The target is spore protein YabP from Paenibacillus; the stretch shown may be one domain of it.

Target sequence: MSELQKKQKQQDVKLTNRKLLELTGVTKVESFDNQLFLLNTELGMLTVTGHNLHMKHLSLEQGLVAIEGSIQSLAYSDGASANKGKGLLGKLFR

Starting binder, a minibinder of 83 residues: SELERRYEVQLRQVEEENEREGPDPALEALIDLFERALANLRRARAAGDGEEARASRESAISLRNVLYEEQQRIRRRRRRRRQ

A model of the two together, with the target as the first chain:
Amino acid sequence: MSELQKKQKQQDVKLTNRKLLELTGVTKVESFDNQLFLLNTELGMLTVTGHNLHMKHLSLEQGLVAIEGSIQSLAYSDGASANKGKGLLGKLFR
Amino acid sequence: SELERRYEVQLRQVEEENEREGPDPALEALIDLFERALANLRRARAAGDGEEARASRESAISLRNVLYEEQQRIRRRRRRRRQ
């Protein structure tokens, strides 16, 4: 366990037919509704958008989240560029 | 609906057990997500949005199952300590 954490952070993303998104390395579900999931992950904050989204499976112990619905986008946010992206993102999601 | 009422009761029962037996951070996180799923379902039903309500119901079902599994895991851990 600790040896893997010291080596590198791991995350897999598997998207099947834009309908089922399976994620590993999820540390927290920050918020969600049927159009957006905001996730804390080993590799940063991840925003998933779409239509009629629902949580098909969750294991915070294993860091697994499965989202089903019509998947539109996945976007990572880095702290260094967050301020520049906030204006653009806010305009898109009004 | 009958599912919403049943899940509200289950949520209250889990909250009471968690507080009584010493709060567990993982269980508290799941309780929060389950509350959010139920709020999303109520909102979608009030708006008359059948597709959103169906999706919100699926989230609530999935989270209820995960919450139940976590609660059973904690109960087994407590039983082992009593022995």

Structures and binding changes alike were computed, and no measurement has confirmed the direction of any of them.

The first candidate made three changes on the binder's helix 2: L33->Q, R36->L and N40->L. In terms of predicted binding, the set was a large step backward from the working design, which at this point was the starting binder. There, L33 had packed against the target's V29 and F32, R36 had lain along S31 and F32, and N40 had hydrogen-bonded to the backbone of F32 while resting on D33. With the changes in place, the model gave no reliable placement for any of the three. One likely reason is that the set put a polar side chain where a greasy one had met F32, and removed a polar group that had been bonded to the target's backbone. The three were changed together, so the loss can't be assigned to one of them. The starting binder stayed as the working design.

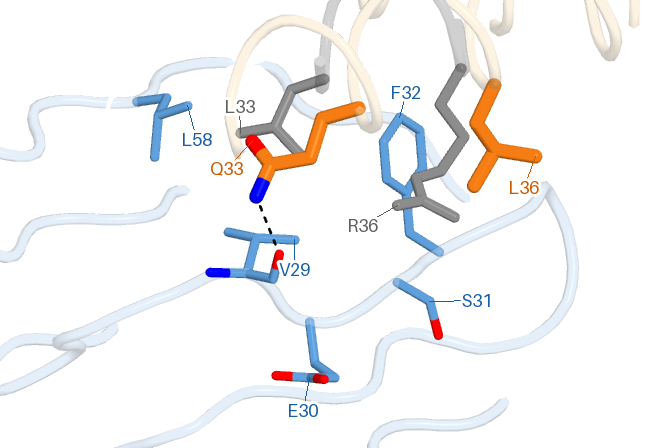
Binder changes L33->Q and R36->L near the target's V29, E30, S31, F32 and L58, with the old side chains in gray, the new ones in orange and the target's residues in blue. In every panel, a dashed line is a polar contact in that particular model; the discussion ignores those that don't recur across predictions.

The next candidate carried one change on helix 3, L63->F. Predicted outcome: a large loss of affinity. L63 had packed on the target's F32 and M55. The larger phenylalanine kept both and also reached V29 and L58, so its own contacts grew. The costs appeared elsewhere: the binder's N40 lost its hydrogen bond to the backbone of F32, E52 lost its bond to Q35, and A55 came away from N52. The bulkier ring may have been accommodated only at the expense of these neighbors. The change was not kept.

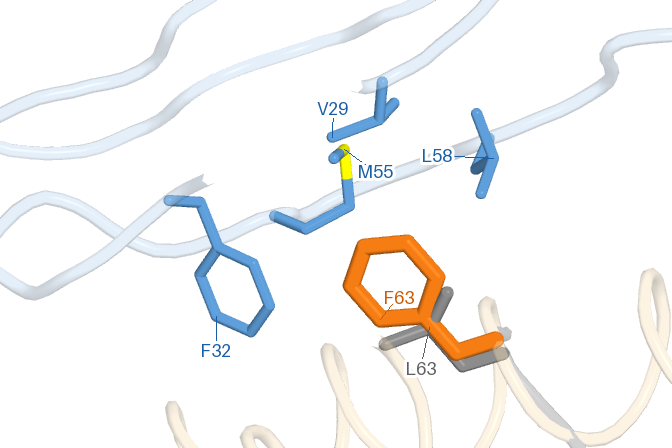
Binder change L63->F beside the target's V29, F32, M55 and L58.

A55->E followed, also on helix 3. Swapped into the working design, this change was predicted to impair binding badly. A55 is a small residue that had packed on the target's N52, and the glutamate in its place had no dependable modelled position. Glutamate is both longer than alanine and negatively charged, and either property could be at fault; this candidate alone doesn't separate them. A55 stayed.

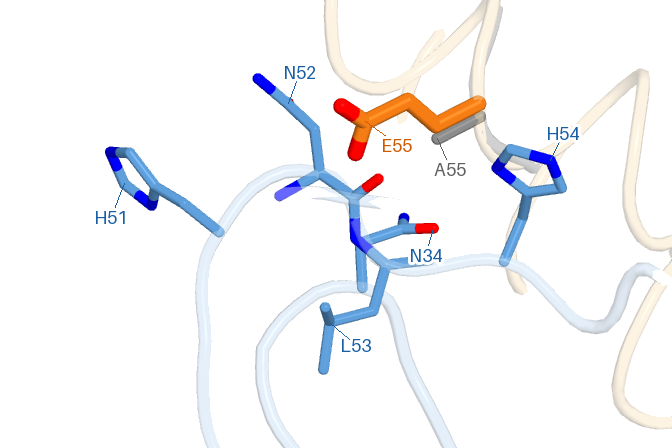
Binder change A55->E near the target's N34, H51, N52, L53 and H54.

Position 63 came up again with L63->V. Upon this change, the complex was predicted to form much less readily. The valine still packed on the target's F32 and M55, and L33 and A55 even picked up contacts with S31 and H54. But N40 again lost its hydrogen bond to the backbone of F32, and E52 lost its hold on N34 and Q35. Valine is smaller than leucine, so it probably filled the space less well. Since a larger side chain had also been predicted to fail here, leucine seemed to suit this version of the interface, and it was retained.

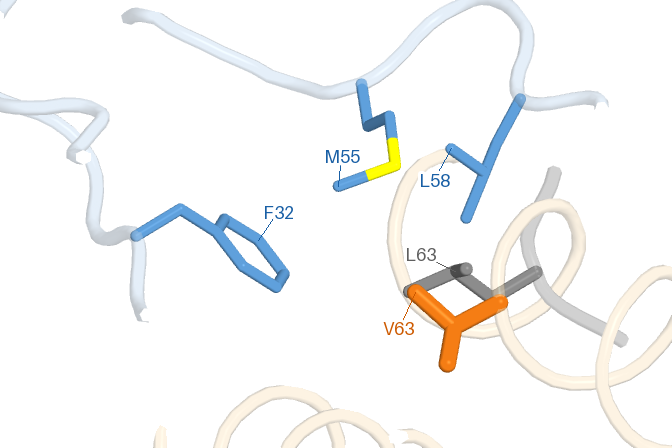
Binder change L63->V near the target's F32, M55 and L58.

Another candidate combined E35->K, N40->Q and S59->N. In terms of predicted binding, it was a large step backward from the working design. Residue 35 had no steady contact with the target before or after. At position 40, the glutamine had only faint contact with F32 and D33, without the hydrogen bond that asparagine had made to the backbone of F32. At position 59, on helix 3, asparagine still packed on F32 but lost the serine's hydrogen bond to the backbone of M55. The loss of two polar links to the target's backbone is a plausible cause, though the three changes can't be told apart. None was carried forward.

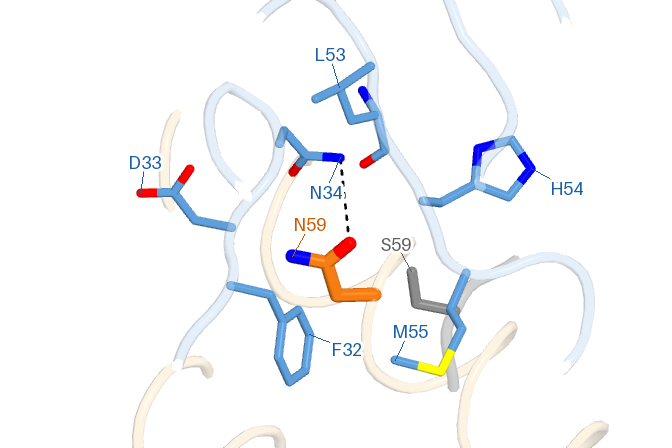
Binder change S59->N among the target's F32, D33, N34, L53, H54 and M55.

N40->Q then returned in different company, with S59->Q and V66->I. Predicted outcome: a gain of affinity. This time Q40 hydrogen-bonded to the backbone of F32 and packed on both F32 and D33. Q59 kept the serine's bond to the backbone of M55 and, being longer, also lay against F32 and H54. At position 66, further along helix 3, valine had only grazed the target's L58, whereas isoleucine packed on H57 and L58. Longer side chains that keep their polar links while covering more surface would fit the gain, but the credit belongs to the set. All three changes were carried forward, and binder positions 40, 59 and 66 now read Q, Q and I.

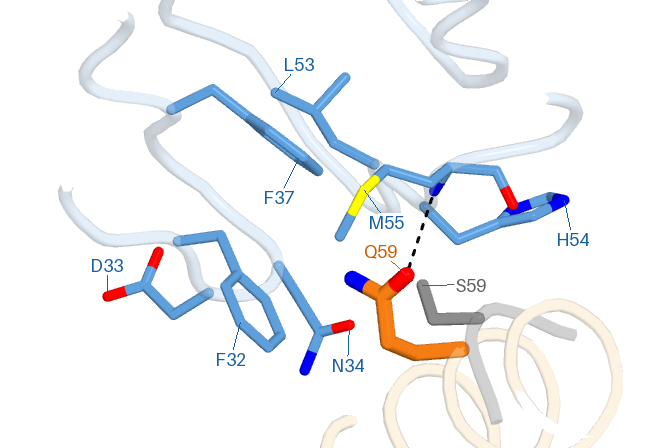
Binder change S59->Q among the target's F32, D33, N34, F37, L53, H54 and M55.

Three helix 3 changes came next: A55->R, E58->Y and I66->Y. Swapped into the working design, they were predicted to impair binding severely. The whole pose moved. R55 left N34 for H54, Y58 packed on K56 instead of H54, and Y66 kept L58 but lost H57. On helix 2, Q40 lost both its hydrogen bond to the backbone of F32 and its packing on that ring, and A37 came off F32 too. Three larger side chains along one helix may simply have been too much bulk for the original fit, though which of them mattered most is unknown. The working design was unchanged.

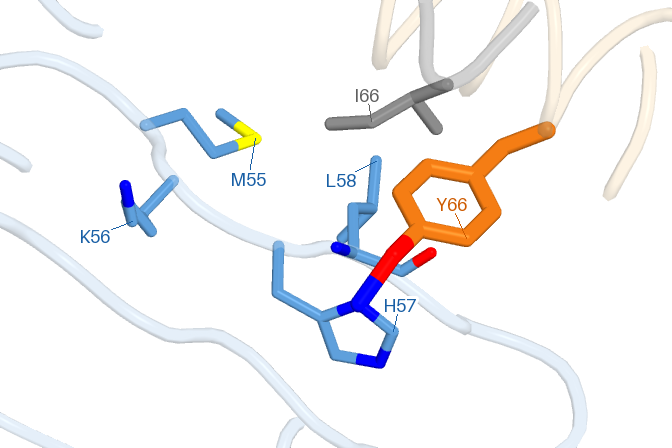
Binder change I66->Y beside the target's M55, K56, H57 and L58.

L63->F was then tried a second time, now with Q40, Q59 and I66 around it. Upon this change, the complex was predicted to form more readily. F63 packed on the target's F32 and M55, as leucine had, and Q59 gained a hydrogen bond to the backbone of L53. Q40 kept its bond to the backbone of F32, which had been lost when the same change was made in the starting binder. An aromatic side chain is a natural partner for F32, and the altered surroundings probably let it fit without that cost. F63 was carried forward.

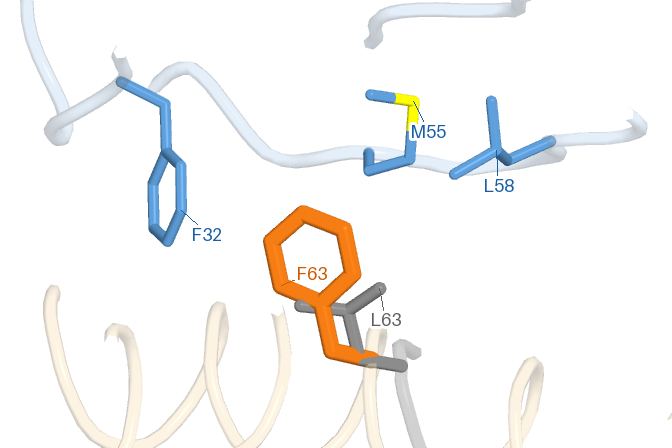
Binder change L63->F near the target's F32, M55 and L58, in the updated working design.

The next candidate joined L33->D, Q40->L and E52->R. In terms of predicted binding, it was a large step backward from the working design. D33 held on to F32 but lost V29, L40 packed on F32 and D33 without the glutamine's hydrogen bond to the backbone of F32, and R52 made only slight contact with N52 and H54. The pose shifted, and Q59 lost its bond to the backbone of L53. A charged aspartate in a greasy contact and a leucine in place of a bonded glutamine both look unfavorable, but the candidate doesn't show how much each cost. All three were dropped.

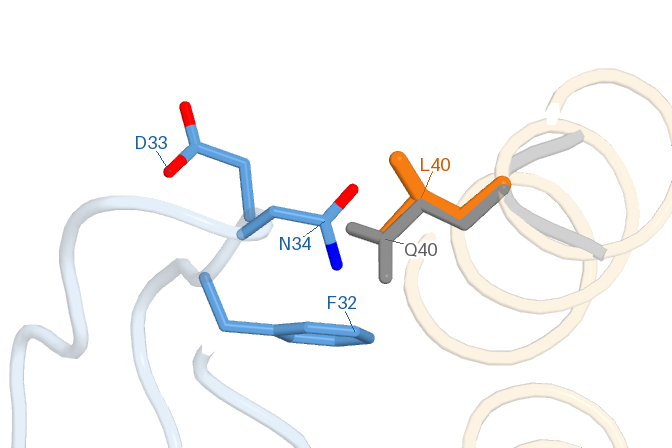
Binder change Q40->L near the target's F32, D33 and N34.

I66->M was tested alone. Predicted outcome: a plain loss of affinity. Methionine kept the isoleucine's contacts with the target's M55, H57 and L58 and added K56. Elsewhere, the binder's L30 came off L58, and Q59 lost its hydrogen bond to the backbone of L53. More contact at the changed residue did not make a better predicted complex; methionine's greater flexibility may be part of the reason. Isoleucine stayed.

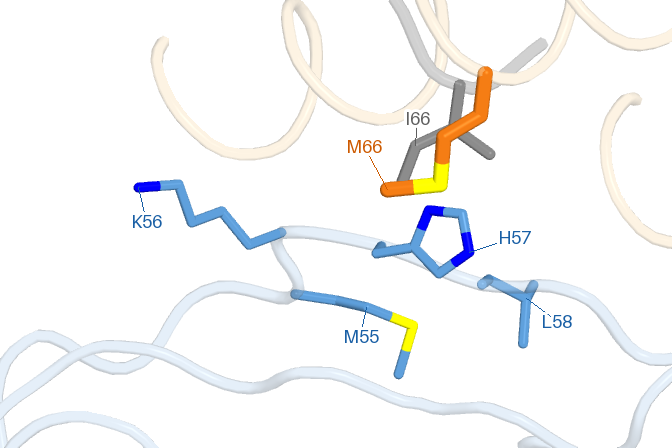
Binder change I66->M beside the target's M55, K56, H57 and L58.

Position 66 changed once more, alongside two helix 2 residues, in A29->M, L33->I and I66->S. Swapped into the working design, the set was predicted to impair binding, by a plain margin. M29 packed on the target's K28, and I33 kept the leucine's contacts with V29 and F32. S66 hydrogen-bonded to the backbone of L58 but no longer covered M55 or H57. The pose shifted, and Q40 lost its bond to the backbone of F32. The small polar serine gave up greasy surface, which may have contributed, though the set can't be divided. None of it was kept.

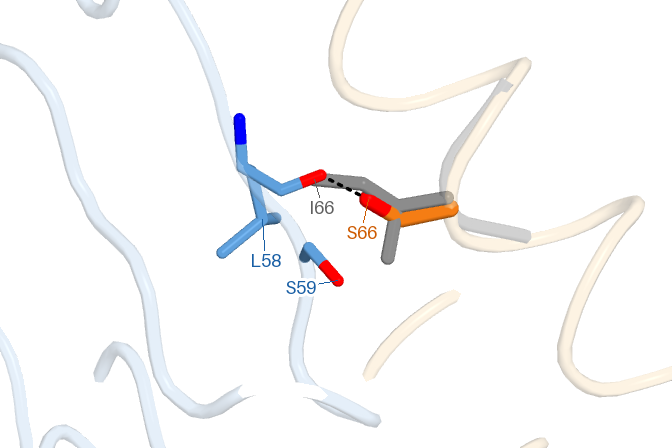
Binder change I66->S near the target's L58 and S59.

A55->Q brought position 55 back by itself. Upon this change, the complex was predicted to form more readily. Alanine had packed on the target's N34; glutamine packed on both N34 and N52, and the binder's own backbone at position 55 hydrogen-bonded to N34. Glutamine is close to glutamate in size but uncharged, so a neutral polar side chain appears to suit these two asparagines. Q55 was carried forward.

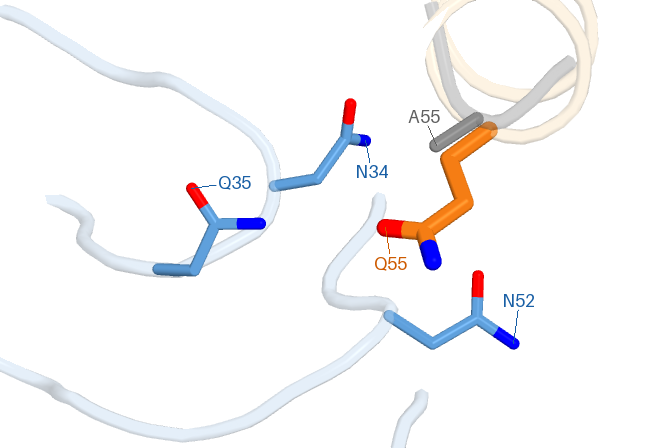
Binder change A55->Q near the target's N34, Q35 and N52.

R36->E, on helix 2, reversed a charge. In terms of predicted binding, it was neither a gain nor a loss relative to the working design. R36 had hydrogen-bonded to the backbone of the target's E30 and packed on F32. E36 gave up the bond and kept the packing, which may be the part that counts here. With nothing gained, arginine remained.

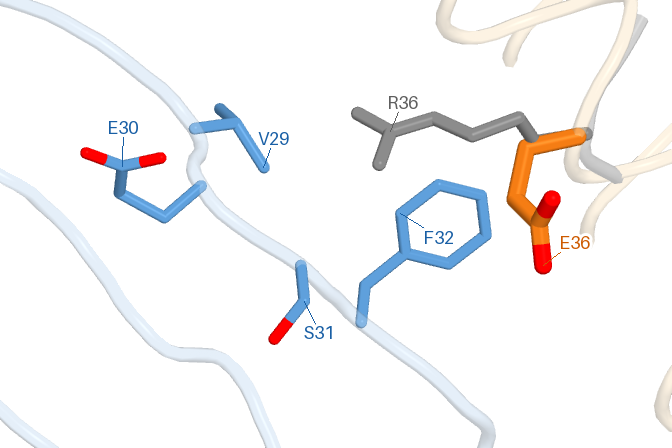
Binder change R36->E near the target's V29, E30, S31 and F32.

A further candidate made the changes L33->F, Q40->N and S62->N. Predicted outcome: a large loss of affinity. Before, L33 had packed on V29 and F32, Q40 had bonded to the backbone of F32, and S62, on helix 3, had bonded to the backbone of M55. None of the replacements could be placed with confidence. Altering three contact residues at once, each in size, may have upset the fit, but no single culprit can be named. The working design kept L33, Q40 and S62.

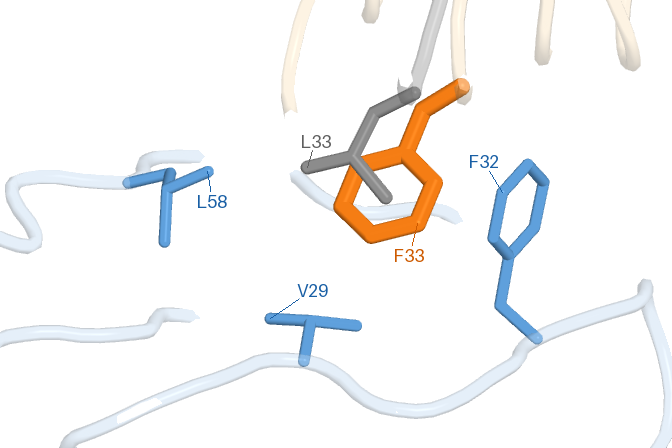
Binder change L33->F near the target's V29, F32 and L58.

F34->M touched a helix 2 residue with no steady contact with the target. Swapped into the working design, it was nonetheless predicted to impair binding greatly. Methionine made no steady contact either, so the interface doesn't explain the result. Phenylalanine may help hold the binder's own helices together, but that is a guess. F34 was kept.

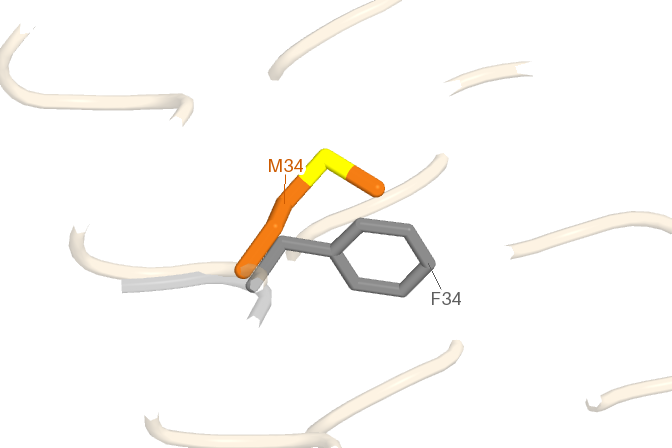
Binder change F34->M, with no target residue close enough to be drawn.

A37->L enlarged a small residue on helix 2. Upon this change, the complex was predicted to form much less readily. A37 had packed on the target's F32, while the leucine had no trustworthy position in the model. The extra bulk probably had no room so close to that ring. Alanine stayed.

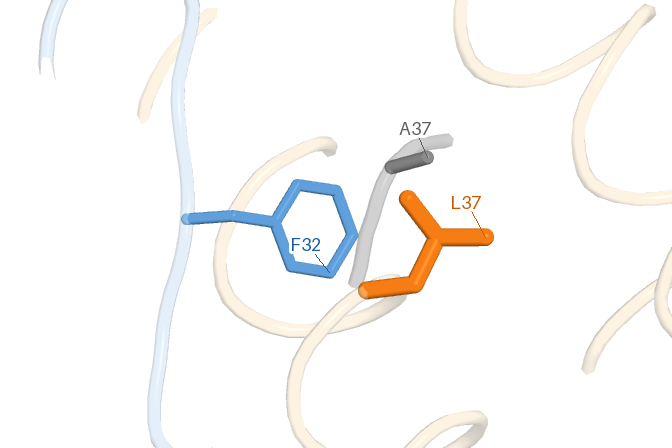
Binder change A37->L beside the target's F32.

L33->G took the opposite direction, removing a side chain. In terms of predicted binding, it was a large step backward from the working design. L33's packing on V29 and F32 had no confident replacement. Glycine has no side chain to cover those residues and also tends to loosen a helix, so either effect could be responsible. L33 was retained.

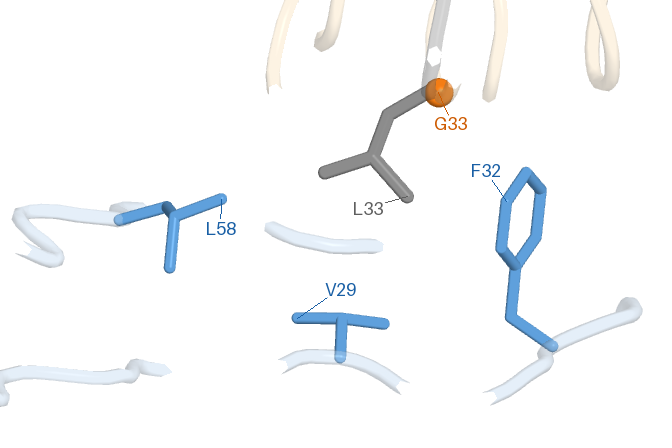
Binder change L33->G near the target's V29, F32 and L58.

Q40->Y was the last candidate. Predicted outcome: a large loss of affinity. Q40 had hydrogen-bonded to the backbone of F32 and packed on F32 and D33; the model found no convincing place for tyrosine. Its bulky ring probably can't take over the glutamine's role. Q40 stayed.

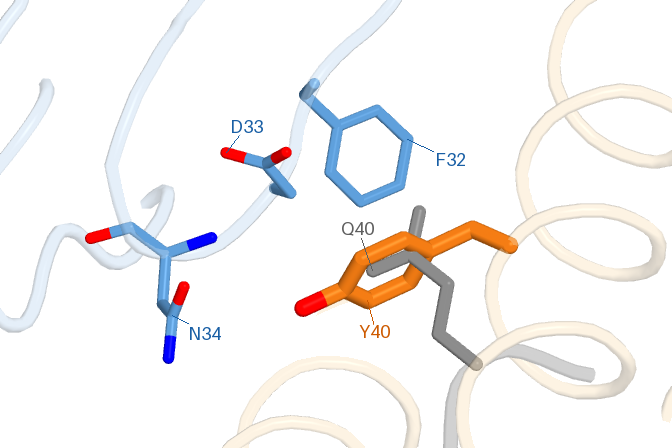
Binder change Q40->Y near the target's F32, D33 and N34.

The best design overall is therefore the one reached with A55->Q. It carries N40->Q, A55->Q, S59->Q, L63->F and V66->I, and is predicted to bind far better than the starting binder.

Final binder: SELERRYEVQLRQVEEENEREGPDPALEALIDLFERALAQLRRARAAGDGEEARQSREQAISFRNILYEEQQRIRRRRRRRRQ

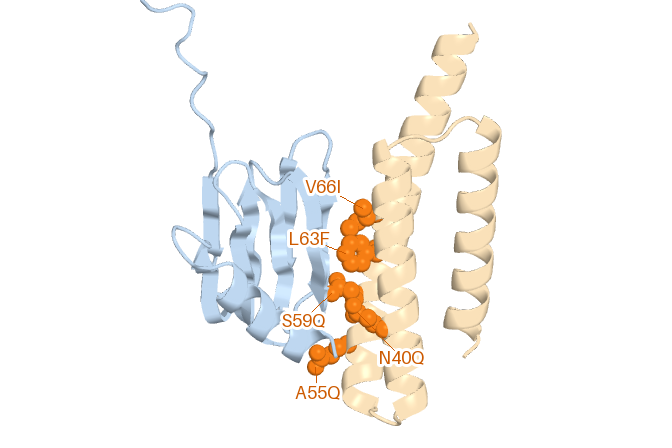
The whole final complex, with the target in pale blue, the binder in pale orange and the side chains that differ from the start as orange spheres.

The predictions favor a binder built around the target's F32, with polar side chains reaching the backbone on either side of the greasy contacts. On helix 2, position 33 favors leucine against V29 and F32: glycine alone was predicted to fail, and every other replacement fell within a losing set. Position 37 favors a small alanine. Position 40 favors glutamine, bonded to the backbone of F32, though it gained only in company and lost in another set. Position 36 tolerates either charge.

On helix 3, position 55 favors neutral glutamine beside N34 and N52, while glutamate lost alone and arginine lost in a set. Glutamine at 59 and isoleucine at 66 arrived together, so their separate worth is unproven, but methionine at 66 lost on its own. Phenylalanine at 63 is favored only with the later neighbors in place. The things to avoid are bulk at position 37, charge at 55, and the loss of the polar links to the backbone of F32 and M55. F34 is best left alone, even though it doesn't touch the target.